Designing an antibody against a helix-turn-helix DNA-binding domain

An arginine on one of the target's helices stands out at this site, with several antibody side chains gathered around it in the starting model. The target is a helix-turn-helix DNA-binding domain protein, and the binder is an antibody Fv with heavy and light chains, each numbered sequentially. Every structure here is predicted, and every binding verdict is computed from those structures, not measured.

Target sequence: MLSTGATISRTVENLLAIMVSEDRDRLAGSTVRRVYSEKLKALATHLGVSEAYLPRKIQAGTWDAKELDQLAEFFEMWPGDFVPGPGDAETETEKA

Starting antibody: VH: QVQLQESGAELVRPGASVKLSCKASGYTSTLAYMNWVKQRPGQGLEWIGNIYVDDGIINYNQKFKDKATLTVDKSSNTAYIQLSSPTSEDSAVYYCTRTRLVKSYWGQGTTLTVSA VL: DIQLTQSPALMSASPGEKVTMTCSASSSVDRMYWYQQKPRSSPKPWIYLASNLASGVPARFSGSGSGTSYSLTISSMEAEDAATYYCQQSSGSSSTFGGGTKLELK

The predicted pose of the binder on its target:
């Protein structure tokens, strides 16, 4: 069974990869490495941690409740979207 | 949660330029796309284009590049679509959408009617 | 641009029937989404990334597919499922909707 911290980290890595793909489509001539570095910097700034520390934090999976809320805010998702659970973890409020 | 509020219904004469708006509120970042989607009565959905809020880079559906102009006011989180020289074929509901990664958010739609 | 062809354009199903509709792409797509739209309402996100149910979507719905071939399945039709369903591909720099499948209650 994967830890909750490891699951959150996997979700963060997947979302960053999607952002990189979108930026490369929008920014012709960009490299994966450059675009990834820019997104990692933006996330580090949002979390209030250094760029050098963030990769270690992701690898260690050391997330607390405040940081989970910050991740949800940064990616415009619910905190539950970062943890295992079909349907419930991906629930969002609809407005019509 | 992100909410999108579109401007109200418009009735315009052919040729009179019109500009529709869509304000995003809630926890919003500039690292997201604002899209516009057209739906004529009884017909399907057409993607018009998007604009990335952070840098203002626009992508148009080729069909609409001479009809629509997309802009965004980063400070107010408001996206705009301006339609040049409207004709009856531009009569439709215009949806504003915000796409961030795996999620999309939809406005309520703005009805545009072009009649003489 | 990638074209999406939805089939069938119109279908009917009785309560309890299994429903399957398809979305075919002219070339491989990055991200596939499905929307449900009822009359006089905006489209609602229904399935994201081909197979993940959006918030509030009943478990009887499922999505599958990859590359150029995608489907939406309802394991057991309910009256409330009567609606038009649209597929959408997105790449960040472009997006396309399918023409829609109108599902009616028989």

That arginine is Arg26. The site also includes a hydrophobic patch of Leu15, Ile18, Met19, Phe74 and Phe75, acidic residues such as Glu22 and Glu73, and a loop bearing Glu76, Met77 and Trp78. Each step modifies the running best, initially the starting antibody, and its replacements carry forward only if it improves on that design.

Is light Y48R bad news for binding? No, the prediction is neutral. Neither tyrosine nor arginine makes steady target contact from this framework position. Elsewhere, heavy Val102 and Lys103 lose touch with target Met77, and light Arg31 loses its salt bridge to Glu22, at no evident cost.

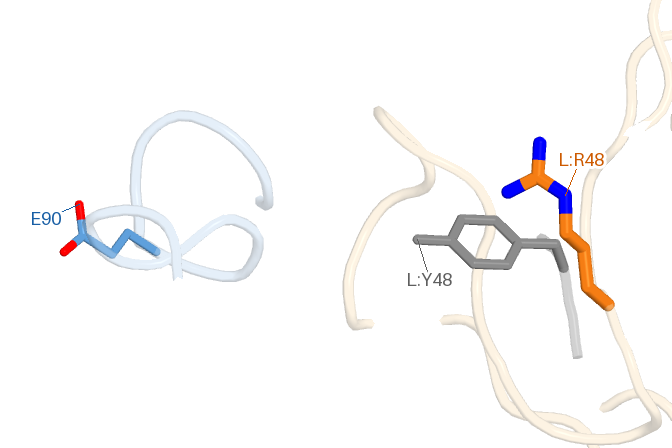
Light Y48R is shown with target Glu90, with the old side chain gray, the new one orange and target residues blue, as in all the close-ups. These views use one predicted model apiece and draw its polar contacts as dashes; some don't hold up in repeat predictions, and the text doesn't count them.

Which binds more strongly, heavy Y52E or the running best? The running best, by prediction. Tyr52 in CDR-H2 lies against target Arg26, whereas the glutamate variant yields no reliable model of the complex. An acid might seem a natural partner for arginine, but a complementary charge apparently cannot stand in for the ring.

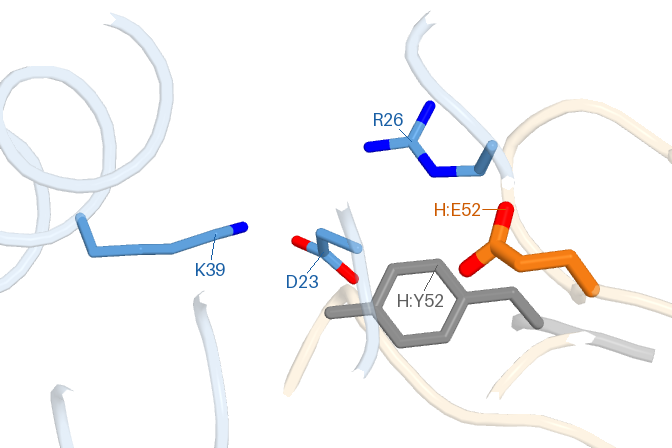
Heavy Y52E is shown with target Asp23, Arg26 and Lys39.

Suppose someone claims that heavy R98S with heavy L101F makes a better binder. Do you agree? Disagree; predicted binding is worse. In CDR-H3, Arg98 forms a salt bridge with target Glu76, while Leu101 nestles against Leu15, Ile18, Met19 and Phe75. The variant cannot be placed with confidence. Serine gives up the charge and phenylalanine may crowd the patch, but their effects cannot be separated.

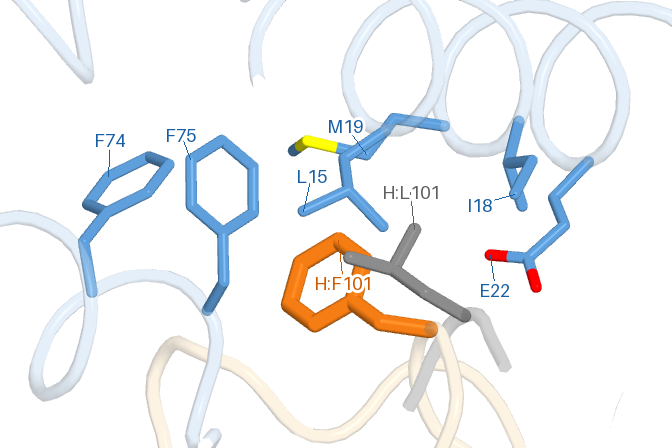
Heavy L101F is shown with target Leu15, Ile18, Met19, Glu22, Phe74 and Phe75.

Does heavy R100D spell trouble? Yes, predicted binding suffers badly. Arg100 in CDR-H3 hydrogen-bonds to the backbone of target Phe74 and rests against Phe75 and Glu76. With aspartate, no dependable pose emerges. This short side chain cannot donate the same hydrogen bond, and it probably brings a negative charge too near Glu76.

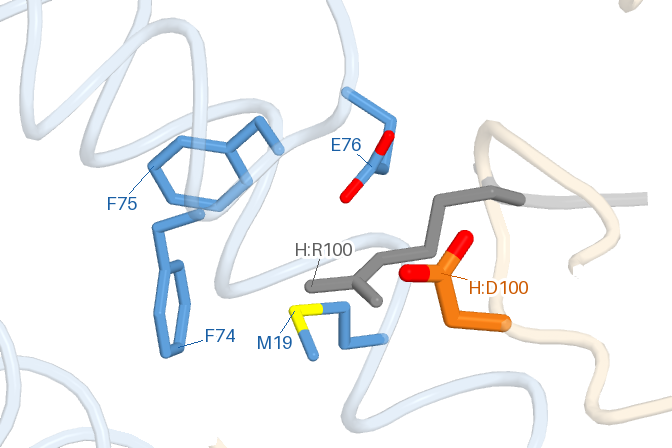
Heavy R100D is shown with target Met19, Phe74, Phe75 and Glu76.

How does heavy S104R rank against the running best? They look equivalent in the prediction. Although it belongs to CDR-H3, this position has no lasting target contact with either residue. Heavy Leu31 loses contact with Met19, heavy Arg100 with Phe75, and light Arg31 drops its Glu22 salt bridge, without moving the verdict.

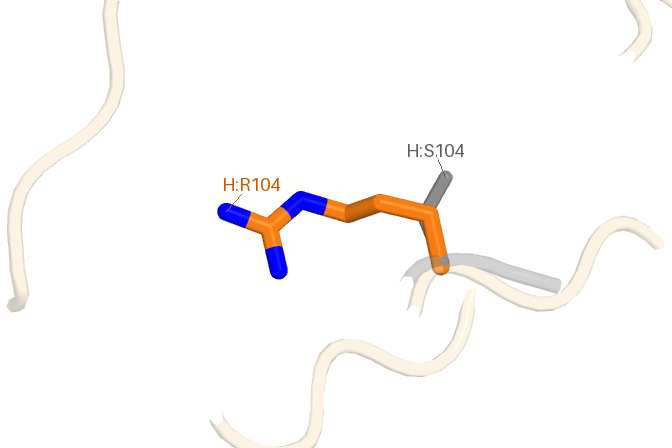
Heavy S104R is shown, with no target residue near enough to draw.

The claim is that heavy Y27R with heavy L101I beats the running best. Agree or disagree? Agree, it is predicted to bind better, and both replacements carry forward. In CDR-H1, Arg27 keeps the tyrosine's contact with target Glu73 and adds a salt bridge to Asp69. Ile101 touches the same hydrophobic residues as leucine, and neighboring heavy Val102 now reaches Leu15. Better charge pairing, a snugger fit or both could be responsible.

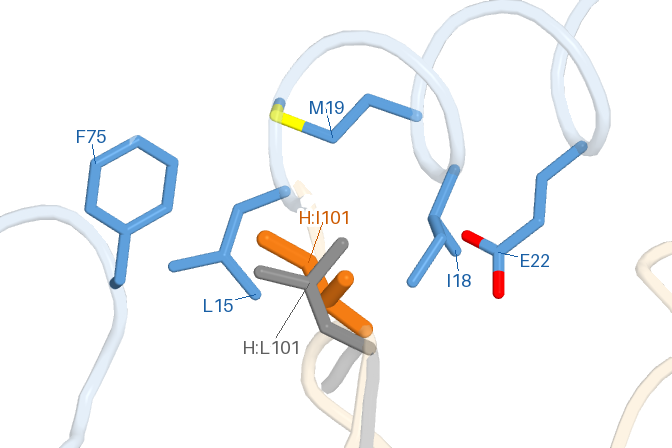
Heavy L101I is shown with target Leu15, Ile18, Met19, Glu22 and Phe75.

Is heavy D55E a setback? Yes, predicted binding falls sharply. Asp55 in CDR-H2 makes a salt bridge with target Arg26, and the glutamate variant has no trustworthy pose. The charge is unchanged, so the extra methylene probably fits poorly among the residues clustered around that arginine.

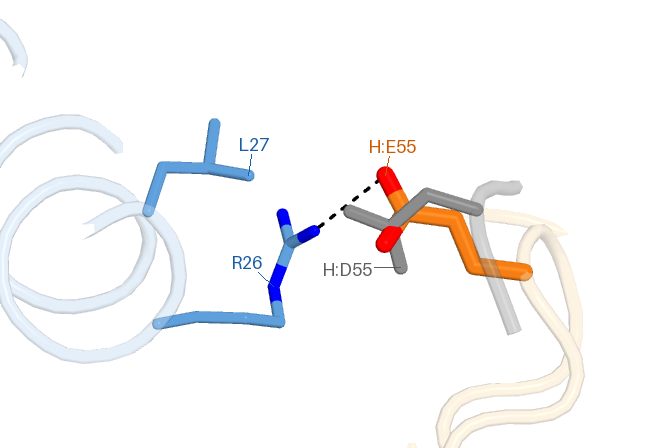
Heavy D55E is shown with target Arg26 and Leu27.

Which comes out stronger, heavy Y52L or the running best? The running best, by a wide predicted margin. Tyrosine's contact with target Arg26 gives way to an uncertain pose. Leucine is hydrophobic, but it lacks the flat aromatic face that can lie against an arginine, which may explain the loss.

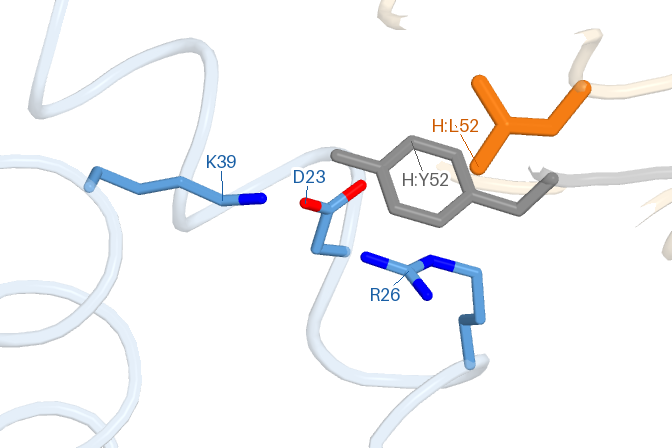
Heavy Y52L is shown with target Asp23, Arg26 and Lys39.

Would you agree that heavy L31I makes a better binder? Disagree; it is expected to bind worse. In the running best, Leu31 of CDR-H1 touches target Met19. Isoleucine touches both Met19 and Phe74, light Ser93 gains a hydrogen bond to Asp25, and light Asp30 no longer sits close to that like charge. These changes look helpful, so the contacts do not explain the decline.

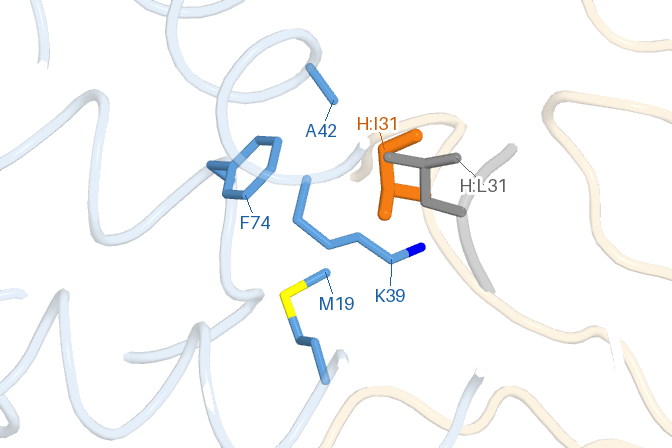
Heavy L31I is shown with target Met19, Lys39, Ala42 and Phe74.

Is heavy I57Q with light R31L bad news? Yes, predicted binding suffers greatly. Heavy Ile57 in CDR-H2 leans on target Arg26, while light Arg31 in CDR-L1 lies along Ile18 and Glu22 and forms a salt bridge with the latter. The variant finds no convincing pose. A nonpolar contact turns polar and a charge pair is removed, and either could matter.

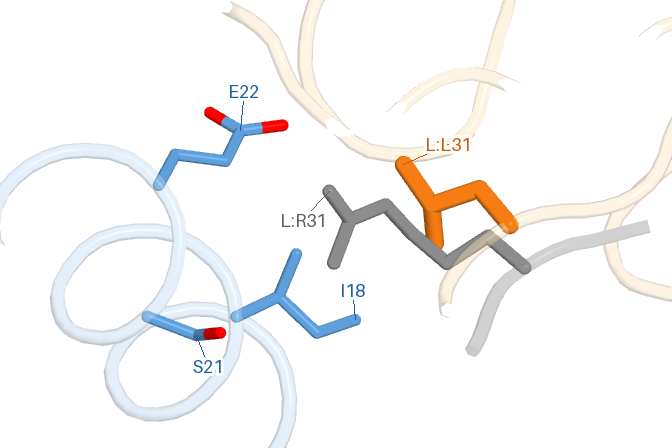
Light R31L is shown with target Ile18, Ser21 and Glu22.

Rank heavy R100I against the running best: which binds more strongly? The model favors the running best. Isoleucine still rests against target Phe75 and Glu76 but loses the hydrogen bond to the Phe74 backbone. Together with the larger drop for aspartate, this suggests that packing does part of the job and arginine's positive, hydrogen-bonding tip adds to it.

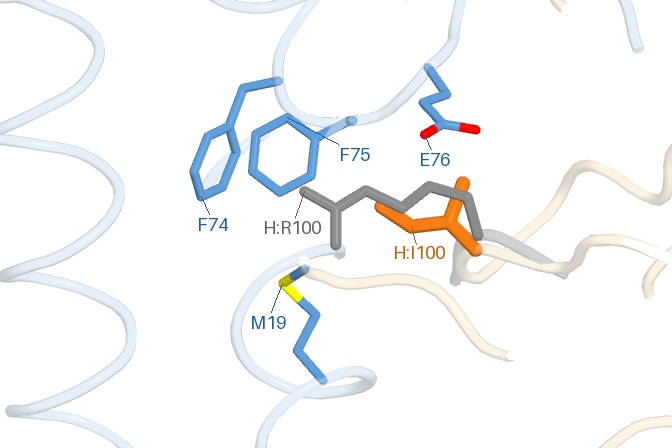
Heavy R100I is shown with target Met19, Phe74, Phe75 and Glu76.

Heavy L31D with heavy Y52R improves on the running best: true or false? False; predicted binding is far worse. Asp31 trades leucine's contact with target Met19 for a salt bridge to Lys39, but sits near the like charge of Asp23. Arg52 pairs with Asp23, but lies close to positive Arg26 and Lys39, and the ring's packing on Arg26 is gone. Heavy Arg100 gains a salt bridge to Glu76, while heavy Tyr33 loses Glu22. On this surface of mixed charges, repulsion and lost packing plausibly outweigh the new pairs, though neither replacement can be blamed alone.

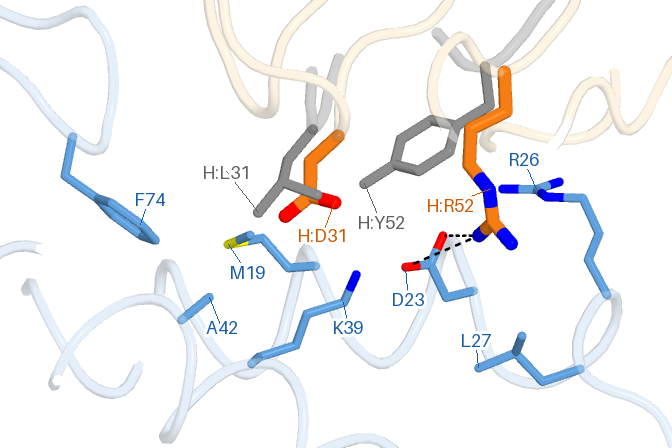
Heavy Y52R and L31D are shown with target residues including Met19, Asp23, Arg26 and Lys39.

Does heavy Y52F hurt binding? No, the computed result is about level, so tyrosine stays. Phenylalanine lies against target Arg26 just as tyrosine does, with small contact changes elsewhere around Glu22 and Asp25. Set beside the other replacements here, this suggests that the aromatic ring matters and the hydroxyl is dispensable.

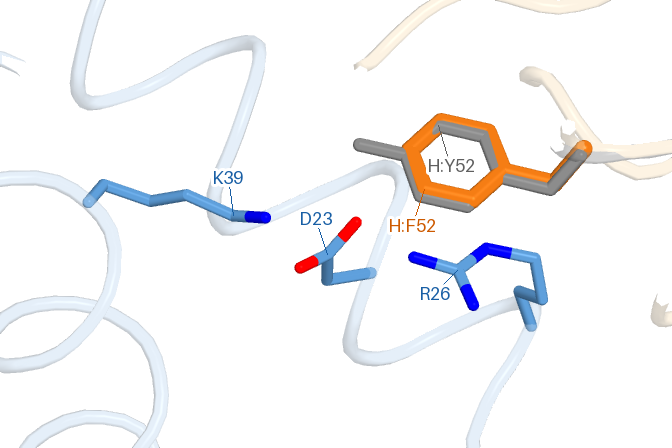
Heavy Y52F is shown with target Asp23, Arg26 and Lys39.

Which is stronger, heavy L31W or the running best? The variant appears stronger in the prediction and becomes the running best. Tryptophan keeps leucine's contact with target Met19 and extends to Glu38, Lys39 and Ala42. Heavy Arg100 also gains a salt bridge to Glu76, and light Ser93 a hydrogen bond to Asp25, but each of those also appears in a weaker variant. The likelier explanation is the broad ring, which covers surface that leucine, isoleucine and aspartate do not.

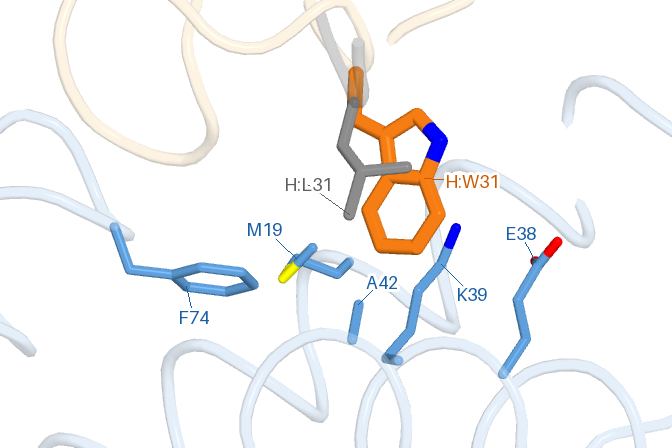
Heavy L31W is shown with target Met19, Glu38, Lys39, Ala42 and Phe74.

Someone says heavy I58T is a better binder. Do you agree? Disagree; it is predicted to be much worse. Neither residue has steady target contact at this CDR-H2 position, yet the pose shifts. Heavy Trp31 exchanges Glu38 for Phe74, and heavy Arg100 loses its Glu76 salt bridge, although heavy Arg27 picks one up with Asp69. Ile58 may support the loop that faces Arg26, but the contacts do not establish this.

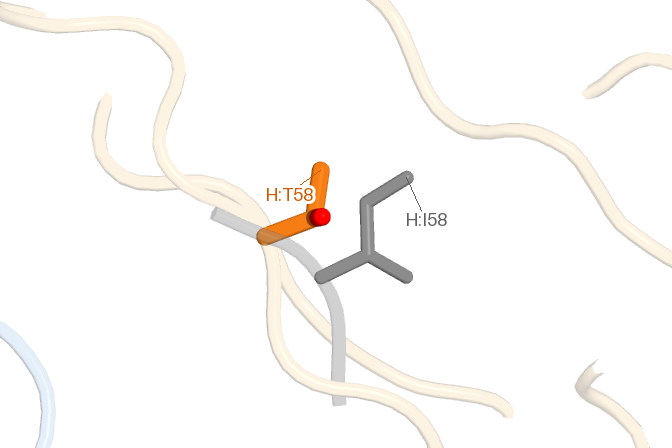
Heavy I58T is shown, with no target residue within drawing range.

Is heavy S29R bad news? Yes, modelled binding weakens. This CDR-H1 position keeps its backbone hydrogen bond to target Glu76, and arginine adds contact with Phe74 but no salt bridge. Heavy Gln1 loses a hydrogen bond to the Met77 backbone. The larger side chain may disturb the local fit, though the cause is unclear.

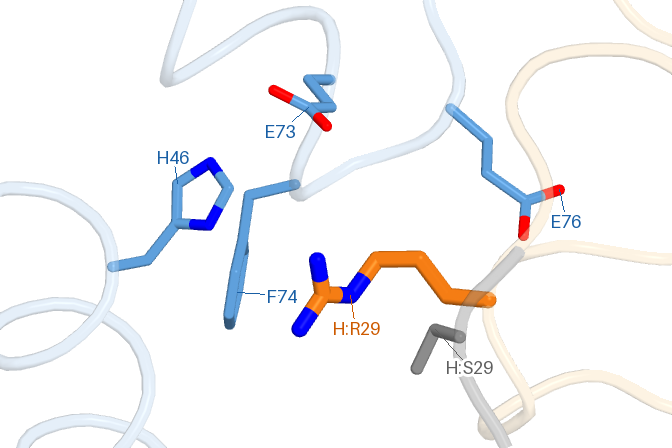
Heavy S29R is shown with target His46, Glu73, Phe74 and Glu76.

Where does light A54E rank against the running best? Ahead in predicted binding, so it carries forward. Neither alanine nor glutamate makes steady target contact from this CDR-L2 position, which leaves the gain unexplained by contacts.

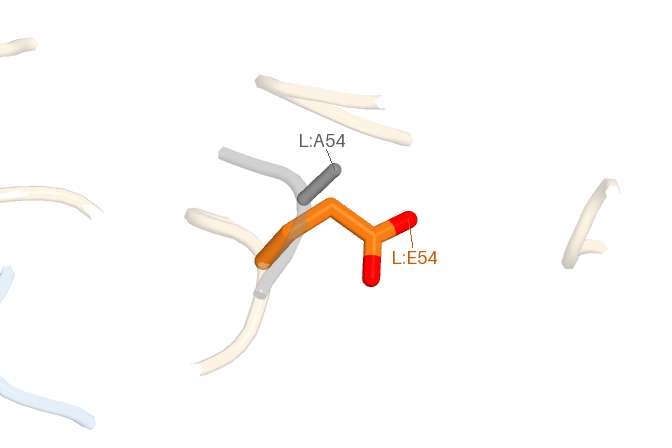
Light A54E is shown, with no target residue close enough to appear.

Agree or disagree: heavy D55E with light R31I binds better than the running best? Disagree; the prediction is far worse. Glu55 retains the salt bridge to target Arg26 this time, but heavy Tyr33 no longer rests on that arginine. Light Ile31 only grazes Ile18 and gives up Glu22 altogether. Heavy Trp31 slips from Glu38 and Lys39 toward Phe74, while heavy Ser29 gains a hydrogen bond to Glu76. Since D55E alone also fares badly, the light replacement's share is unknown, and keeping the salt bridge is evidently not enough.

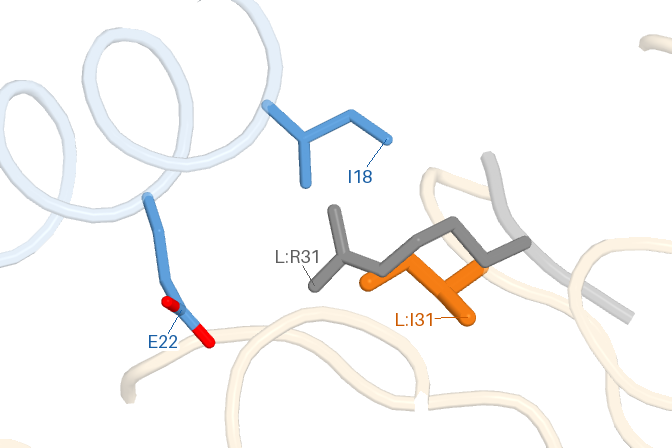
Light R31I is shown with target Ile18 and Glu22.

The best design overall carries heavy Y27R, L31W and L101I together with light A54E. It is predicted to bind far better than the starting antibody, and its interface is modelled with confidence.

Final antibody: VH: QVQLQESGAELVRPGASVKLSCKASGRTSTWAYMNWVKQRPGQGLEWIGNIYVDDGIINYNQKFKDKATLTVDKSSNTAYIQLSSPTSEDSAVYYCTRTRIVKSYWGQGTTLTVSA VL: DIQLTQSPALMSASPGEKVTMTCSASSSVDRMYWYQQKPRSSPKPWIYLASNLESGVPARFSGSGSGTSYSLTISSMEAEDAATYYCQQSSGSSSTFGGGTKLELK

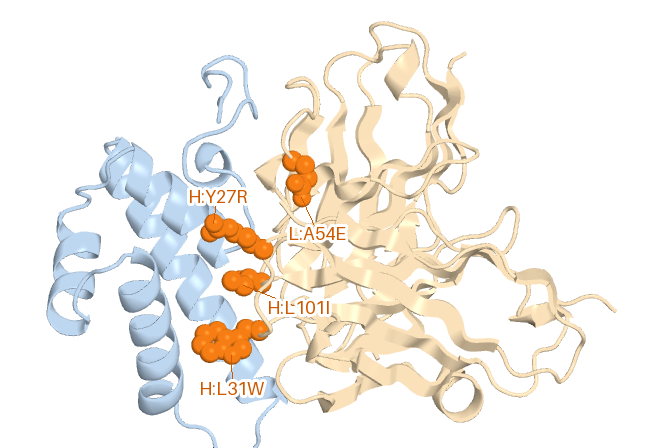
The whole final complex is shown with the target pale blue, the binder pale orange and the side chains that differ from the start as orange spheres.

Around target Arg26, the predictions favor an aromatic ring at heavy 52 and a short acid at heavy 55, flanked by heavy Tyr33 and Ile57. They favor tryptophan at heavy 31, spanning Met19, Glu38, Lys39 and Ala42, and arginine at heavy 100, engaging the Phe74 backbone and Glu76.

The best model also sets aliphatic heavy Ile101 against the hydrophobic patch and meets the target's acids with positive side chains: heavy Arg27 at Glu73, heavy Arg98 at Glu76, heavy Lys103 at Asp81 and light Arg31 at Glu22. These choices are less certain individually, being tested only in pairs or not at all. Away from direct contact, the predictions favor heavy Ile58 and light Glu54.

They advise against losing the ring at heavy 52, lengthening the acid at heavy 55, placing an acid at heavy 100 or putting arginine at heavy 29. They also caution against adding charges among Asp23, Arg26 and Lys39, where a new salt bridge can bring a repulsive neighbor with it.